# Fitting a minibinder to a mannosaminyltransferase

The surface this binder covers is mostly helical, with exposed nonpolar side chains, charged residues and a few adjoining loops. It belongs to N-acetylglucosaminyldiphosphoundecaprenol N-acetyl-beta-D-mannosaminyltransferase from Bacillota. The binder has 70 residues and three helices. Nothing here is measured in a laboratory: every structure and every outcome is a computed prediction.

Target sequence: MNKRISVLSVPIDCVTMDEAVQRILQLTEQPGLHLVATANAEMVMLANENPTLHSILNNASLVVPDGAGILWAAERQGEHVPERVTGVDVTKELFKVAATHQIPVYCLGAAPGVAQRAIDNVSAQVGVLNIAGIHDGFFDSAEEQEIIKSIADSKAKLVFVALGVPKQEQWIAEKLSHLDGVVAIGIGGSFDVLAGNIPRAPEWMQQNRLEWLYRLYLEPQRIGRMLAIPKFMWTVIRNK

Starting binder: MLSEEGREFLEYLEDLLDYIERNDDEDDLEEYVLAWILVFKEEIAGDNPEEVAEFTEAAEELAEEYRRRR

Structure prediction before any mutation:
Amino acid sequence: MNKRISVLSVPIDCVTMDEAVQRILQLTEQPGLHLVATANAEMVMLANENPTLHSILNNASLVVPDGAGILWAAERQGEHVPERVTGVDVTKELFKVAATHQIPVYCLGAAPGVAQRAIDNVSAQVGVLNIAGIHDGFFDSAEEQEIIKSIADSKAKLVFVALGVPKQEQWIAEKLSHLDGVVAIGIGGSFDVLAGNIPRAPEWMQQNRLEWLYRLYLEPQRIGRMLAIPKFMWTVIRNK
Amino acid sequence: MLSEEGREFLEYLEDLLDYIERNDDEDDLEEYVLAWILVFKEEIAGDNPEEVAEFTEAAEELAEEYRRRR
Repeated sequence: MNKRISVLSVPIDCVTMDEAVQRILQLTEQPGLHLVATANAEMVMLANENPTLHSILNNASLVVPDGAGILWAAERQGEHVPERVTGVDVTKELFKVAATHQIPVYCLGAAPGVAQRAIDNVSAQVGVLNIAGIHDGFFDSAEEQEIIKSIADSKAKLVFVALGVPKQEQWIAEKLSHLDGVVAIGIGGSFDVLAGNIPRAPEWMQQNRLEWLYRLYLEPQRIGRMLAIPKFMWTVIRNK
Repeated sequence: MLSEEGREFLEYLEDLLDYIERNDDEDDLEEYVLAWILVFKEEIAGDNPEEVAEFTEAAEELAEEYRRRR
């Protein structure tokens, strides 16, 4: 089926977008909970510092190549990954396929209202979605139990989890493990992108190559993700 | 005068920029260059401000070369 390689002991599936989507559809028809991860340099580096995340990724049903750094590392190992399968793009494709086949979808995460706006925007493009449920990512322990029950009762086959790395992967593995015939995928900030919540820098900043600074202004914690790629590549180099 | 590690690390920035140019033009060149300089300063150069300055200059020259291609 799909070739699976290892990058700093994290599995990466050498799949195109079409192959990823088809594999996910197949997994919805197989028993058990199937975790899908979108691996980039940051996730790989976190997994090497976090044994729980490392174990989750090594047991994941699919780990798609979500970053230029991942593809670079594969090429350095003599492997070829034909394209990036970004978390946002695979999310868009899964919504499209879900609309076509009326696959029940549950959307968890992001700020209040964001997932709904993402659903509305996507539905305008791909048609009527079968939304089995929706909840933002801001919940306490009592609400968490209600959400877990809601996901199970909803008969969702595809669960998008936007709680951020590594929380989303750990949450899926810890809280949804008893679900059957379900694919759960950690999607990071994809709801924010699909909702249109990512403003562009003012034109003068774009013209002066300052859009990176605008992005840092909007999201200061971005600095860690920004630095993850060179750290990842330096680590790959030193480990041969 | 870059160290061997400095030259090697700069070559990997070049490798990444070449890969991005071939496969994905949505990435921000300036963000990568800054990230490389910061990681070189913090993780590789030690307390060697002259080498950090040399690396910064070399990285910016590389970035200018790539800007002319785009």

Each trial makes substitutions in the template, meaning the best binder so far, and is compared with it.

## Trial 1: positions 43 and 67

Problem: Binder Glu43 in helix 2 grazes target Lys231, and Arg67 in helix 3 lies against the like-charged target Arg209. Is p.Glu43Leu with p.Arg67Leu predicted to help or hurt?

Solution: It hurts predicted binding badly. No reliable bound arrangement emerges, so contacts cannot explain the loss or assign it to either substitution.

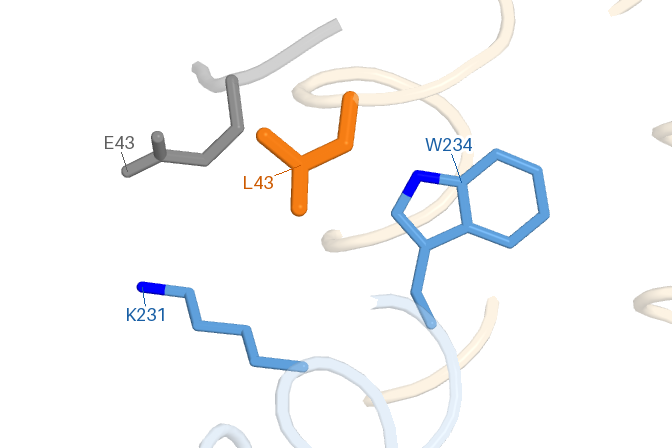
p.Glu43Leu near target Lys231 and Trp234, with the old side chain gray, the new one orange and target residues blue. In every panel, a dashed line is a polar contact in that particular model; the discussion ignores those that don't recur across predictions.

## Trial 2: positions 16 and 19

Problem: In binder helix 1, Leu16 touches target Ala68 and Met233, and Tyr19 touches target Ala68 and Leu71. Does p.Leu16Phe with p.Tyr19Phe favour or disfavour modelled binding?

Solution: It favours it, and the pair enters the template. Phe16 adds target Trp72 and Ile229, while Phe19 trades Ala68 for Trp72 and Glu75. Aromatic packing around Trp72 may be the reason, though neither substitution is tested alone.

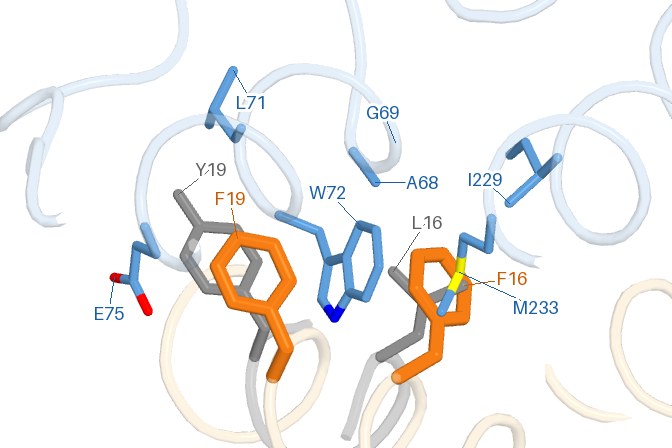
p.Leu16Phe and p.Tyr19Phe beside target Ala68, Leu71, Trp72 and Met233.

## Trial 3: positions 9 and 31

Problem: Binder Phe9 in helix 1 rests on target Trp234. Glu31 in helix 2 touches target Trp212 and Met226 and forms salt bridges with Arg215 and Arg222. Does p.Phe9Ile with p.Glu31Tyr improve predicted recognition?

Solution: No, predicted recognition worsens sharply. Ile9 still meets Trp234, and Tyr31 keeps the packing and hydrogen-bonds to the Met226 backbone. Both of Glu31's salt bridges vanish, however, which plausibly contributes.

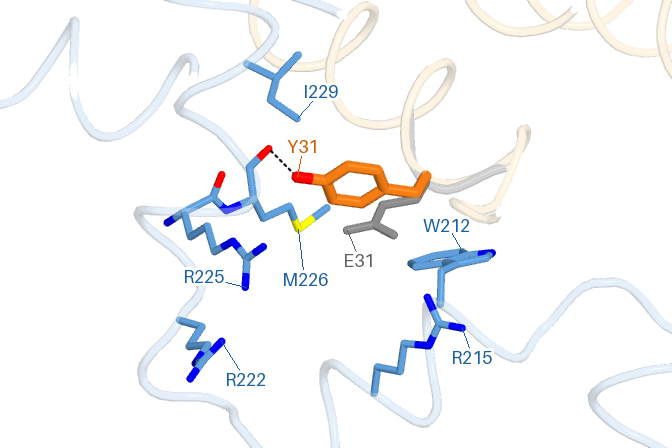
p.Glu31Tyr among target Trp212, Arg215, Arg222 and Met226.

## Trial 4: positions 9 and 34

Problem: Binder Phe9 touches target Trp234, and Leu34 in helix 2 lies against target Trp212 and Met226. Say plainly whether p.Phe9Tyr with p.Leu34Asp helps or harms predicted binding.

Solution: It harms it greatly, leaving no dependable model of the complex. A carboxylate on a nonpolar patch is probably costly, but the tyrosine hydroxyl may share the blame.

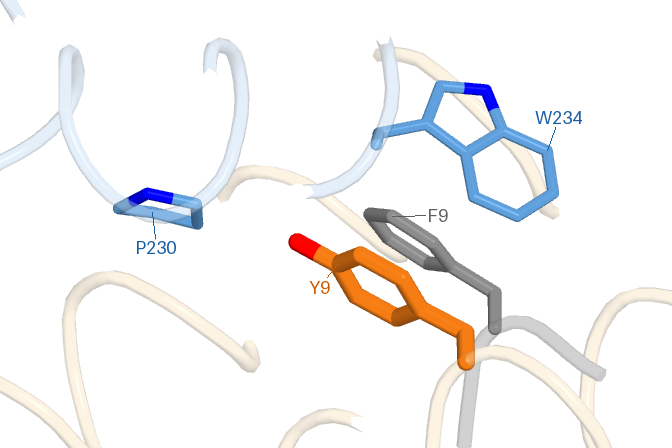
p.Phe9Tyr near target Pro230 and Trp234.

## Trial 5: positions 30 and 31

Problem: In binder helix 2, Glu30 pairs with target Arg209, and Glu31 with Arg215 and Arg222. Both touch target Trp212. Summarise the predicted consequence of p.Glu30Asp with p.Glu31Phe.

Solution: Much reduced predicted binding. Asp30 retains only Trp212, and Phe31 only target Met226. Aspartate may be too short to reach Arg209, and phenylalanine offers the arginines no countercharge.

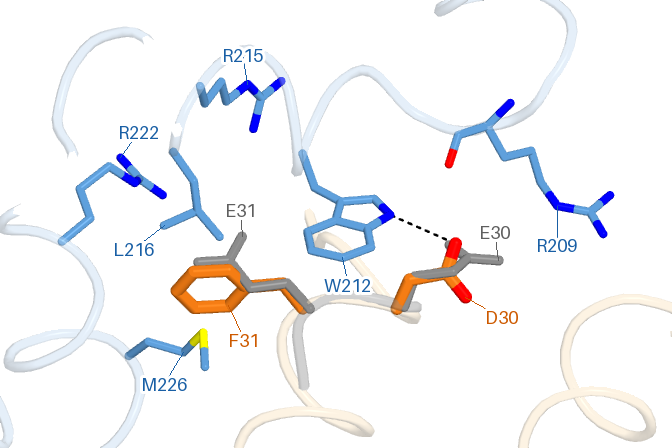
p.Glu30Asp and p.Glu31Phe beside target Arg209, Trp212, Arg215 and Arg222.

## Trial 6: position 12

Problem: Binder Tyr12 in helix 1 sits against target Trp234 and Ile237. Is p.Tyr12Leu predicted to help or hurt?

Solution: It helps predicted binding greatly and joins the template. Leu12 keeps both partners and adds target Trp72 and Met233. A compact, wholly nonpolar side chain seems to fit this hydrophobic cluster better than a phenol ring.

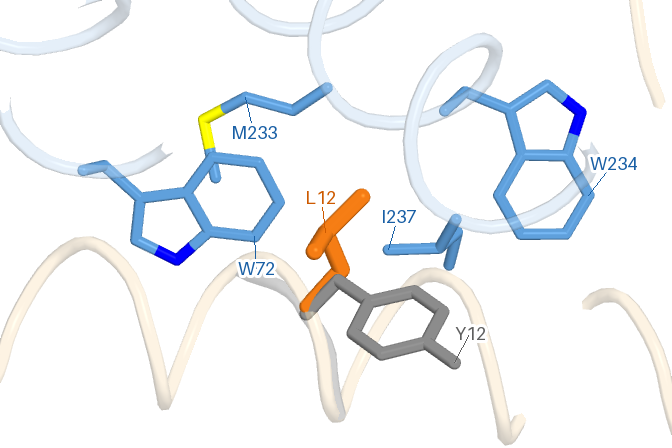
p.Tyr12Leu among target Trp72, Met233, Trp234 and Ile237.

## Trial 7: position 12

Problem: Binder Leu12 now contacts target Trp72, Met233, Trp234 and Ile237. Does p.Leu12His favour or disfavour modelled binding?

Solution: It strongly disfavours it, so Leu12 stays. His12 loses Trp72 and Met233, leaving the same partners tyrosine had. Flat rings bearing polar groups appear poorly suited here.

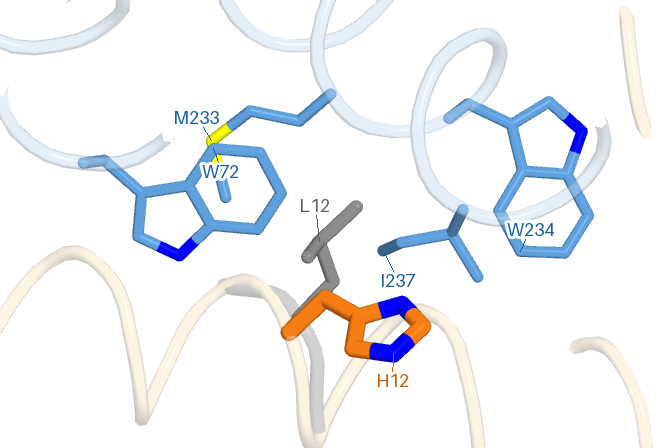
p.Leu12His among target Trp72, Met233, Trp234 and Ile237.

## Trial 8: positions 12 and 43

Problem: Binder Leu12 sits in the target's hydrophobic cluster, and Glu43 now forms a salt bridge with target Lys231. Does p.Leu12Ser with p.Glu43Ala improve predicted recognition?

Solution: No, predicted recognition worsens. Ser12 only brushes target Met233 and Ile237, and Ala43 makes no lasting contact. Lost packing, the lost charge pair or both could be responsible.

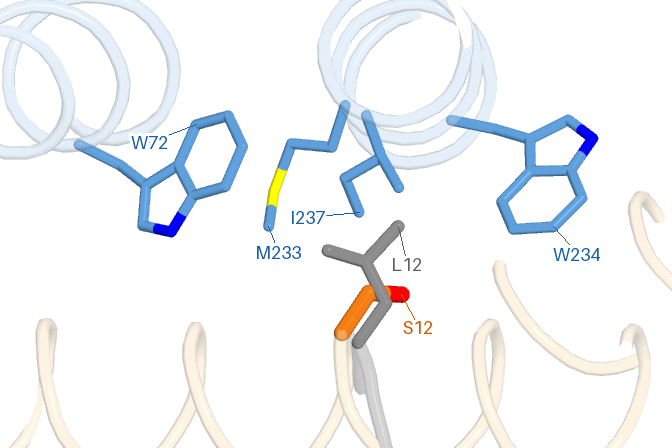
p.Leu12Ser near target Trp72, Met233, Trp234 and Ile237.

## Trial 9: positions 5 and 12

Problem: Binder Glu5 in helix 1 touches target Trp234 and pairs with Arg238, while Leu12 reaches from target Trp72 to Ile237. Say whether p.Glu5Ala with p.Leu12Gln helps or harms predicted binding.

Solution: It harms it. Ala5 keeps Trp234 but loses the salt bridge. Gln12 hydrogen-bonds to the target Pro230 backbone yet leaves both tryptophans. The new bond apparently cannot offset the combined losses.

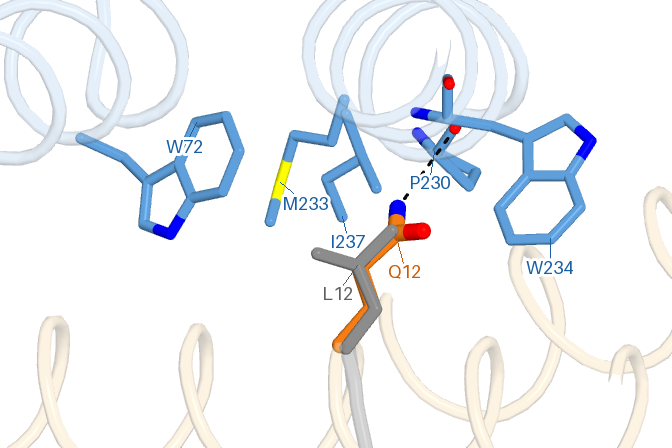
p.Leu12Gln near target Trp72, Pro230, Met233 and Trp234.

## Trial 10: positions 12 and 30

Problem: Binder Leu12 contacts the cluster that includes target Trp72, and Glu30 meets target Arg209 and Trp212. Summarise the predicted consequence of p.Leu12Glu with p.Glu30Tyr.

Solution: Reduced predicted binding. Glu12 hydrogen-bonds to the target Trp234 backbone but loses Trp72, and Tyr30 keeps only Trp212. Moving a negative charge from an arginine to nonpolar surroundings is probably unfavourable at both sites.

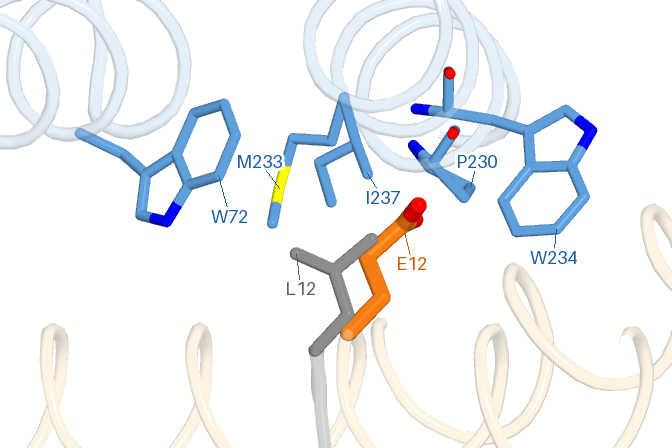
p.Leu12Glu near target Trp72, Met233, Trp234 and Ile237.

## Trial 11: position 36

Problem: Binder Trp36 in helix 2 covers target Ile229, Pro230 and Met233. Is p.Trp36Phe predicted to help or hurt?

Solution: Neither: predicted binding is about the same, and the template keeps Trp36. Phe36 loses Ile229 but holds Pro230 and Met233, suggesting that the smaller ring supplies the packing that matters.

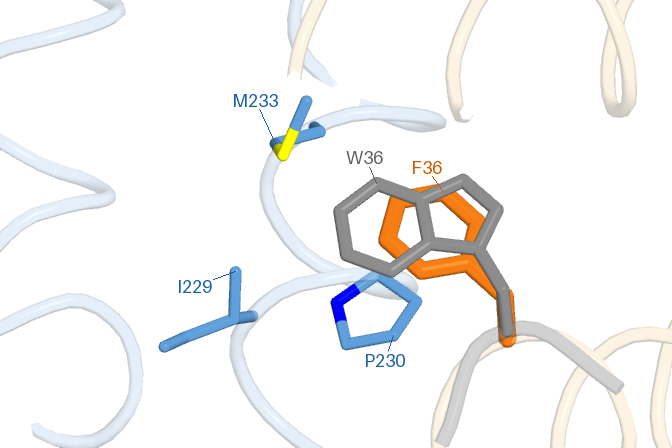
p.Trp36Phe over target Ile229, Pro230 and Met233.

## Trial 12: positions 9 and 35

Problem: Binder Phe9 touches target Pro230 and Trp234, and Ala35 in helix 2 nestles against target Met226, Leu227 and Pro230. Does p.Phe9Trp with p.Ala35Trp favour or disfavour modelled binding?

Solution: It disfavours it heavily. Trp9 keeps both partners, while Trp35 trades Pro230 for target Leu216. Binder Glu30, Leu34 and Leu38 each lose a contact, as though added bulk pushes helix 2 away.

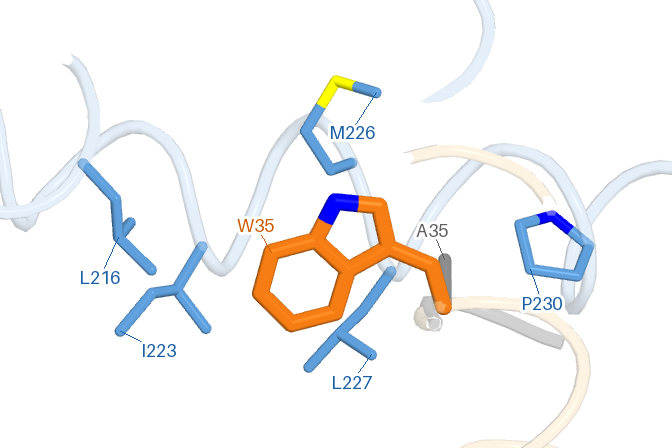
p.Ala35Trp among target Leu216, Met226, Leu227 and Pro230.

## Trial 13: position 67

Problem: Binder Arg67, near the end of helix 3, lies against target Arg209. Does p.Arg67Pro improve predicted recognition?

Solution: No; predicted recognition is essentially unaffected, and Arg67 stays. Pro67 has no persistent target contact. The binder's next arginine approaches Arg209 instead, so any repulsion may simply be relocated.

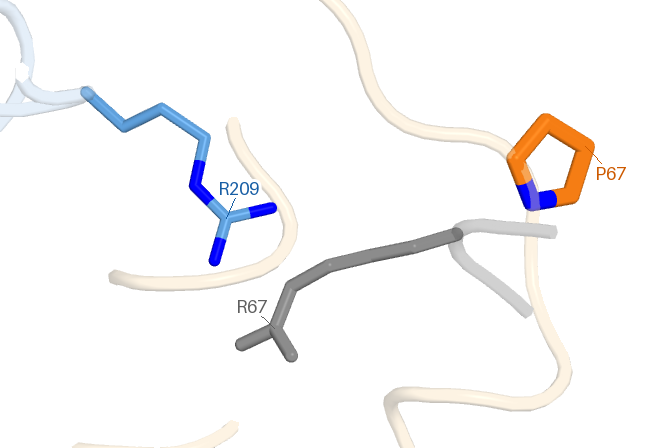
p.Arg67Pro near target Arg209.

## Trial 14: positions 5 and 35

Problem: Binder Glu5 pairs with target Arg238, and Ala35 touches target Met226, Leu227 and Pro230. Say whether p.Glu5Arg with p.Ala35His helps or harms predicted binding.

Solution: It harms it. Arg5 puts a like charge beside Arg238. His35 loses Pro230, and binder Glu30, Leu34 and Trp36 each shed a contact. Repulsion and crowding are both plausible causes.

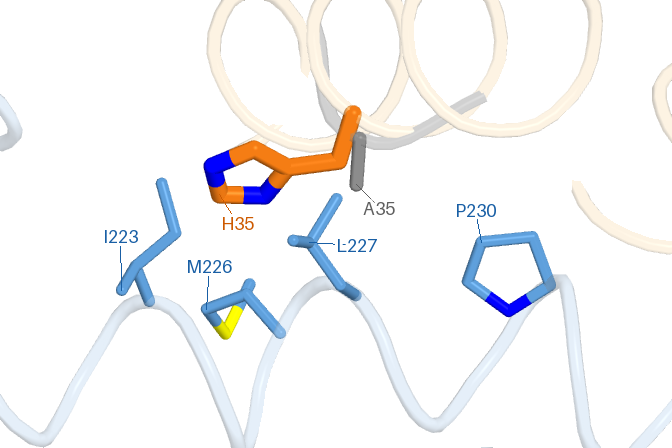
p.Ala35His beside target Met226, Leu227 and Pro230.

## Trial 15: positions 23 and 25

Problem: Binder Asn23 in helix 1 has no stable target partner, and Asp25 in the following loop forms a salt bridge with target Arg84. Summarise the predicted consequence of p.Asn23Arg with p.Asp25Leu.

Solution: Enhanced predicted binding, and both enter the template. Arg23 pairs with target Glu75 and hydrogen-bonds to the backbone of Val81 and Pro82. Leu25 lies against Arg84, which pairs with binder Asp27. Arginine's reach may explain the gain, but its share is not isolated.

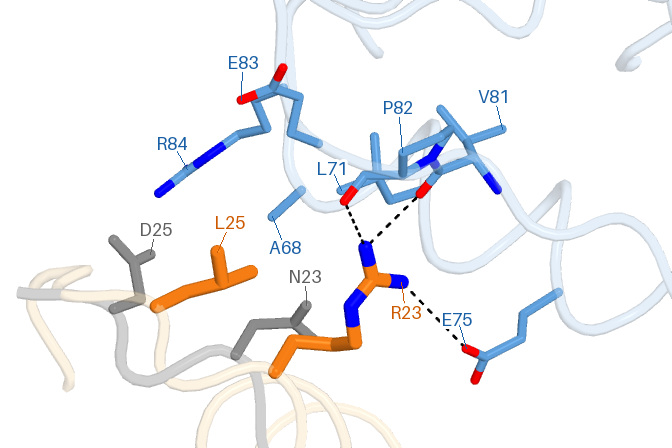
p.Asn23Arg and p.Asp25Leu near target Glu75, Val81, Pro82 and Arg84.

## Trial 16: positions 9 and 31

Problem: Binder Phe9 touches target Pro230 and Trp234. Glu31 touches target Trp212 and Met226 and pairs with Arg222. Is p.Phe9Leu with p.Glu31Leu predicted to help or hurt?

Solution: It hurts predicted binding. Leu9 loses Pro230, and Leu31 leaves Trp212 and meets Arg222 without a salt bridge. As with tyrosine and phenylalanine at 31, the missing charge is a likely contributor.

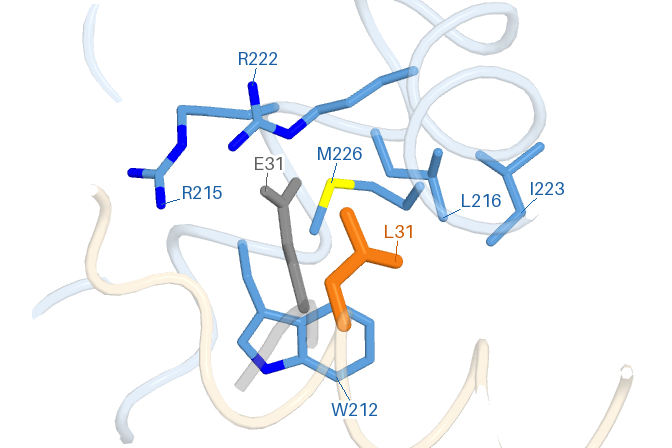
p.Glu31Leu among target Trp212, Arg215, Arg222 and Met226.

## The best design

The best design is the template from trial 15, carrying p.Tyr12Leu, p.Leu16Phe, p.Tyr19Phe, p.Asn23Arg and p.Asp25Leu. Its interface is confidently modelled, and its predicted binding is far better than the starting binder's.

Final binder: MLSEEGREFLELLEDFLDFIERRDLEDDLEEYVLAWILVFKEEIAGDNPEEVAEFTEAAEELAEEYRRRR

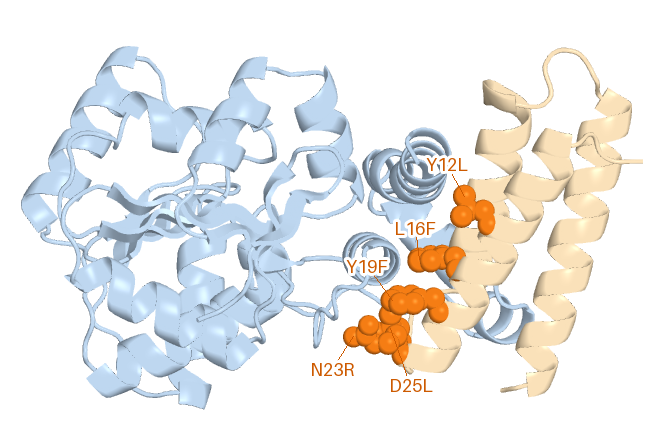
The whole final complex, with the target pale blue, the binder pale orange and side chains that differ from the start as orange spheres.

## What this target wants

The predictions favour a nonpolar core on binder helices 1 and 2. The clearest preference is leucine at 12, against target Trp72, Met233, Trp234 and Ile237. Phenylalanines at 16 and 19 together extend the packing around Trp72. Position 36 accepts tryptophan or phenylalanine. Phe9, Leu34 and a small residue at 35 look worth keeping, although they are only changed alongside other positions.

Around that core, the predictions favour complementary charges: binder Glu30 and Glu31 facing target Arg209 and Arg222, Glu43 facing Lys231, and Arg23 facing Glu75, accompanied by Leu25. This evidence also comes from paired substitutions. Position 67 seems to contribute little.

The patterns to avoid, by these predictions, are polar or charged side chains at 12 and 34, bulk at 35, uncharged replacements at 31, and a positive charge at 5 beside target Arg238.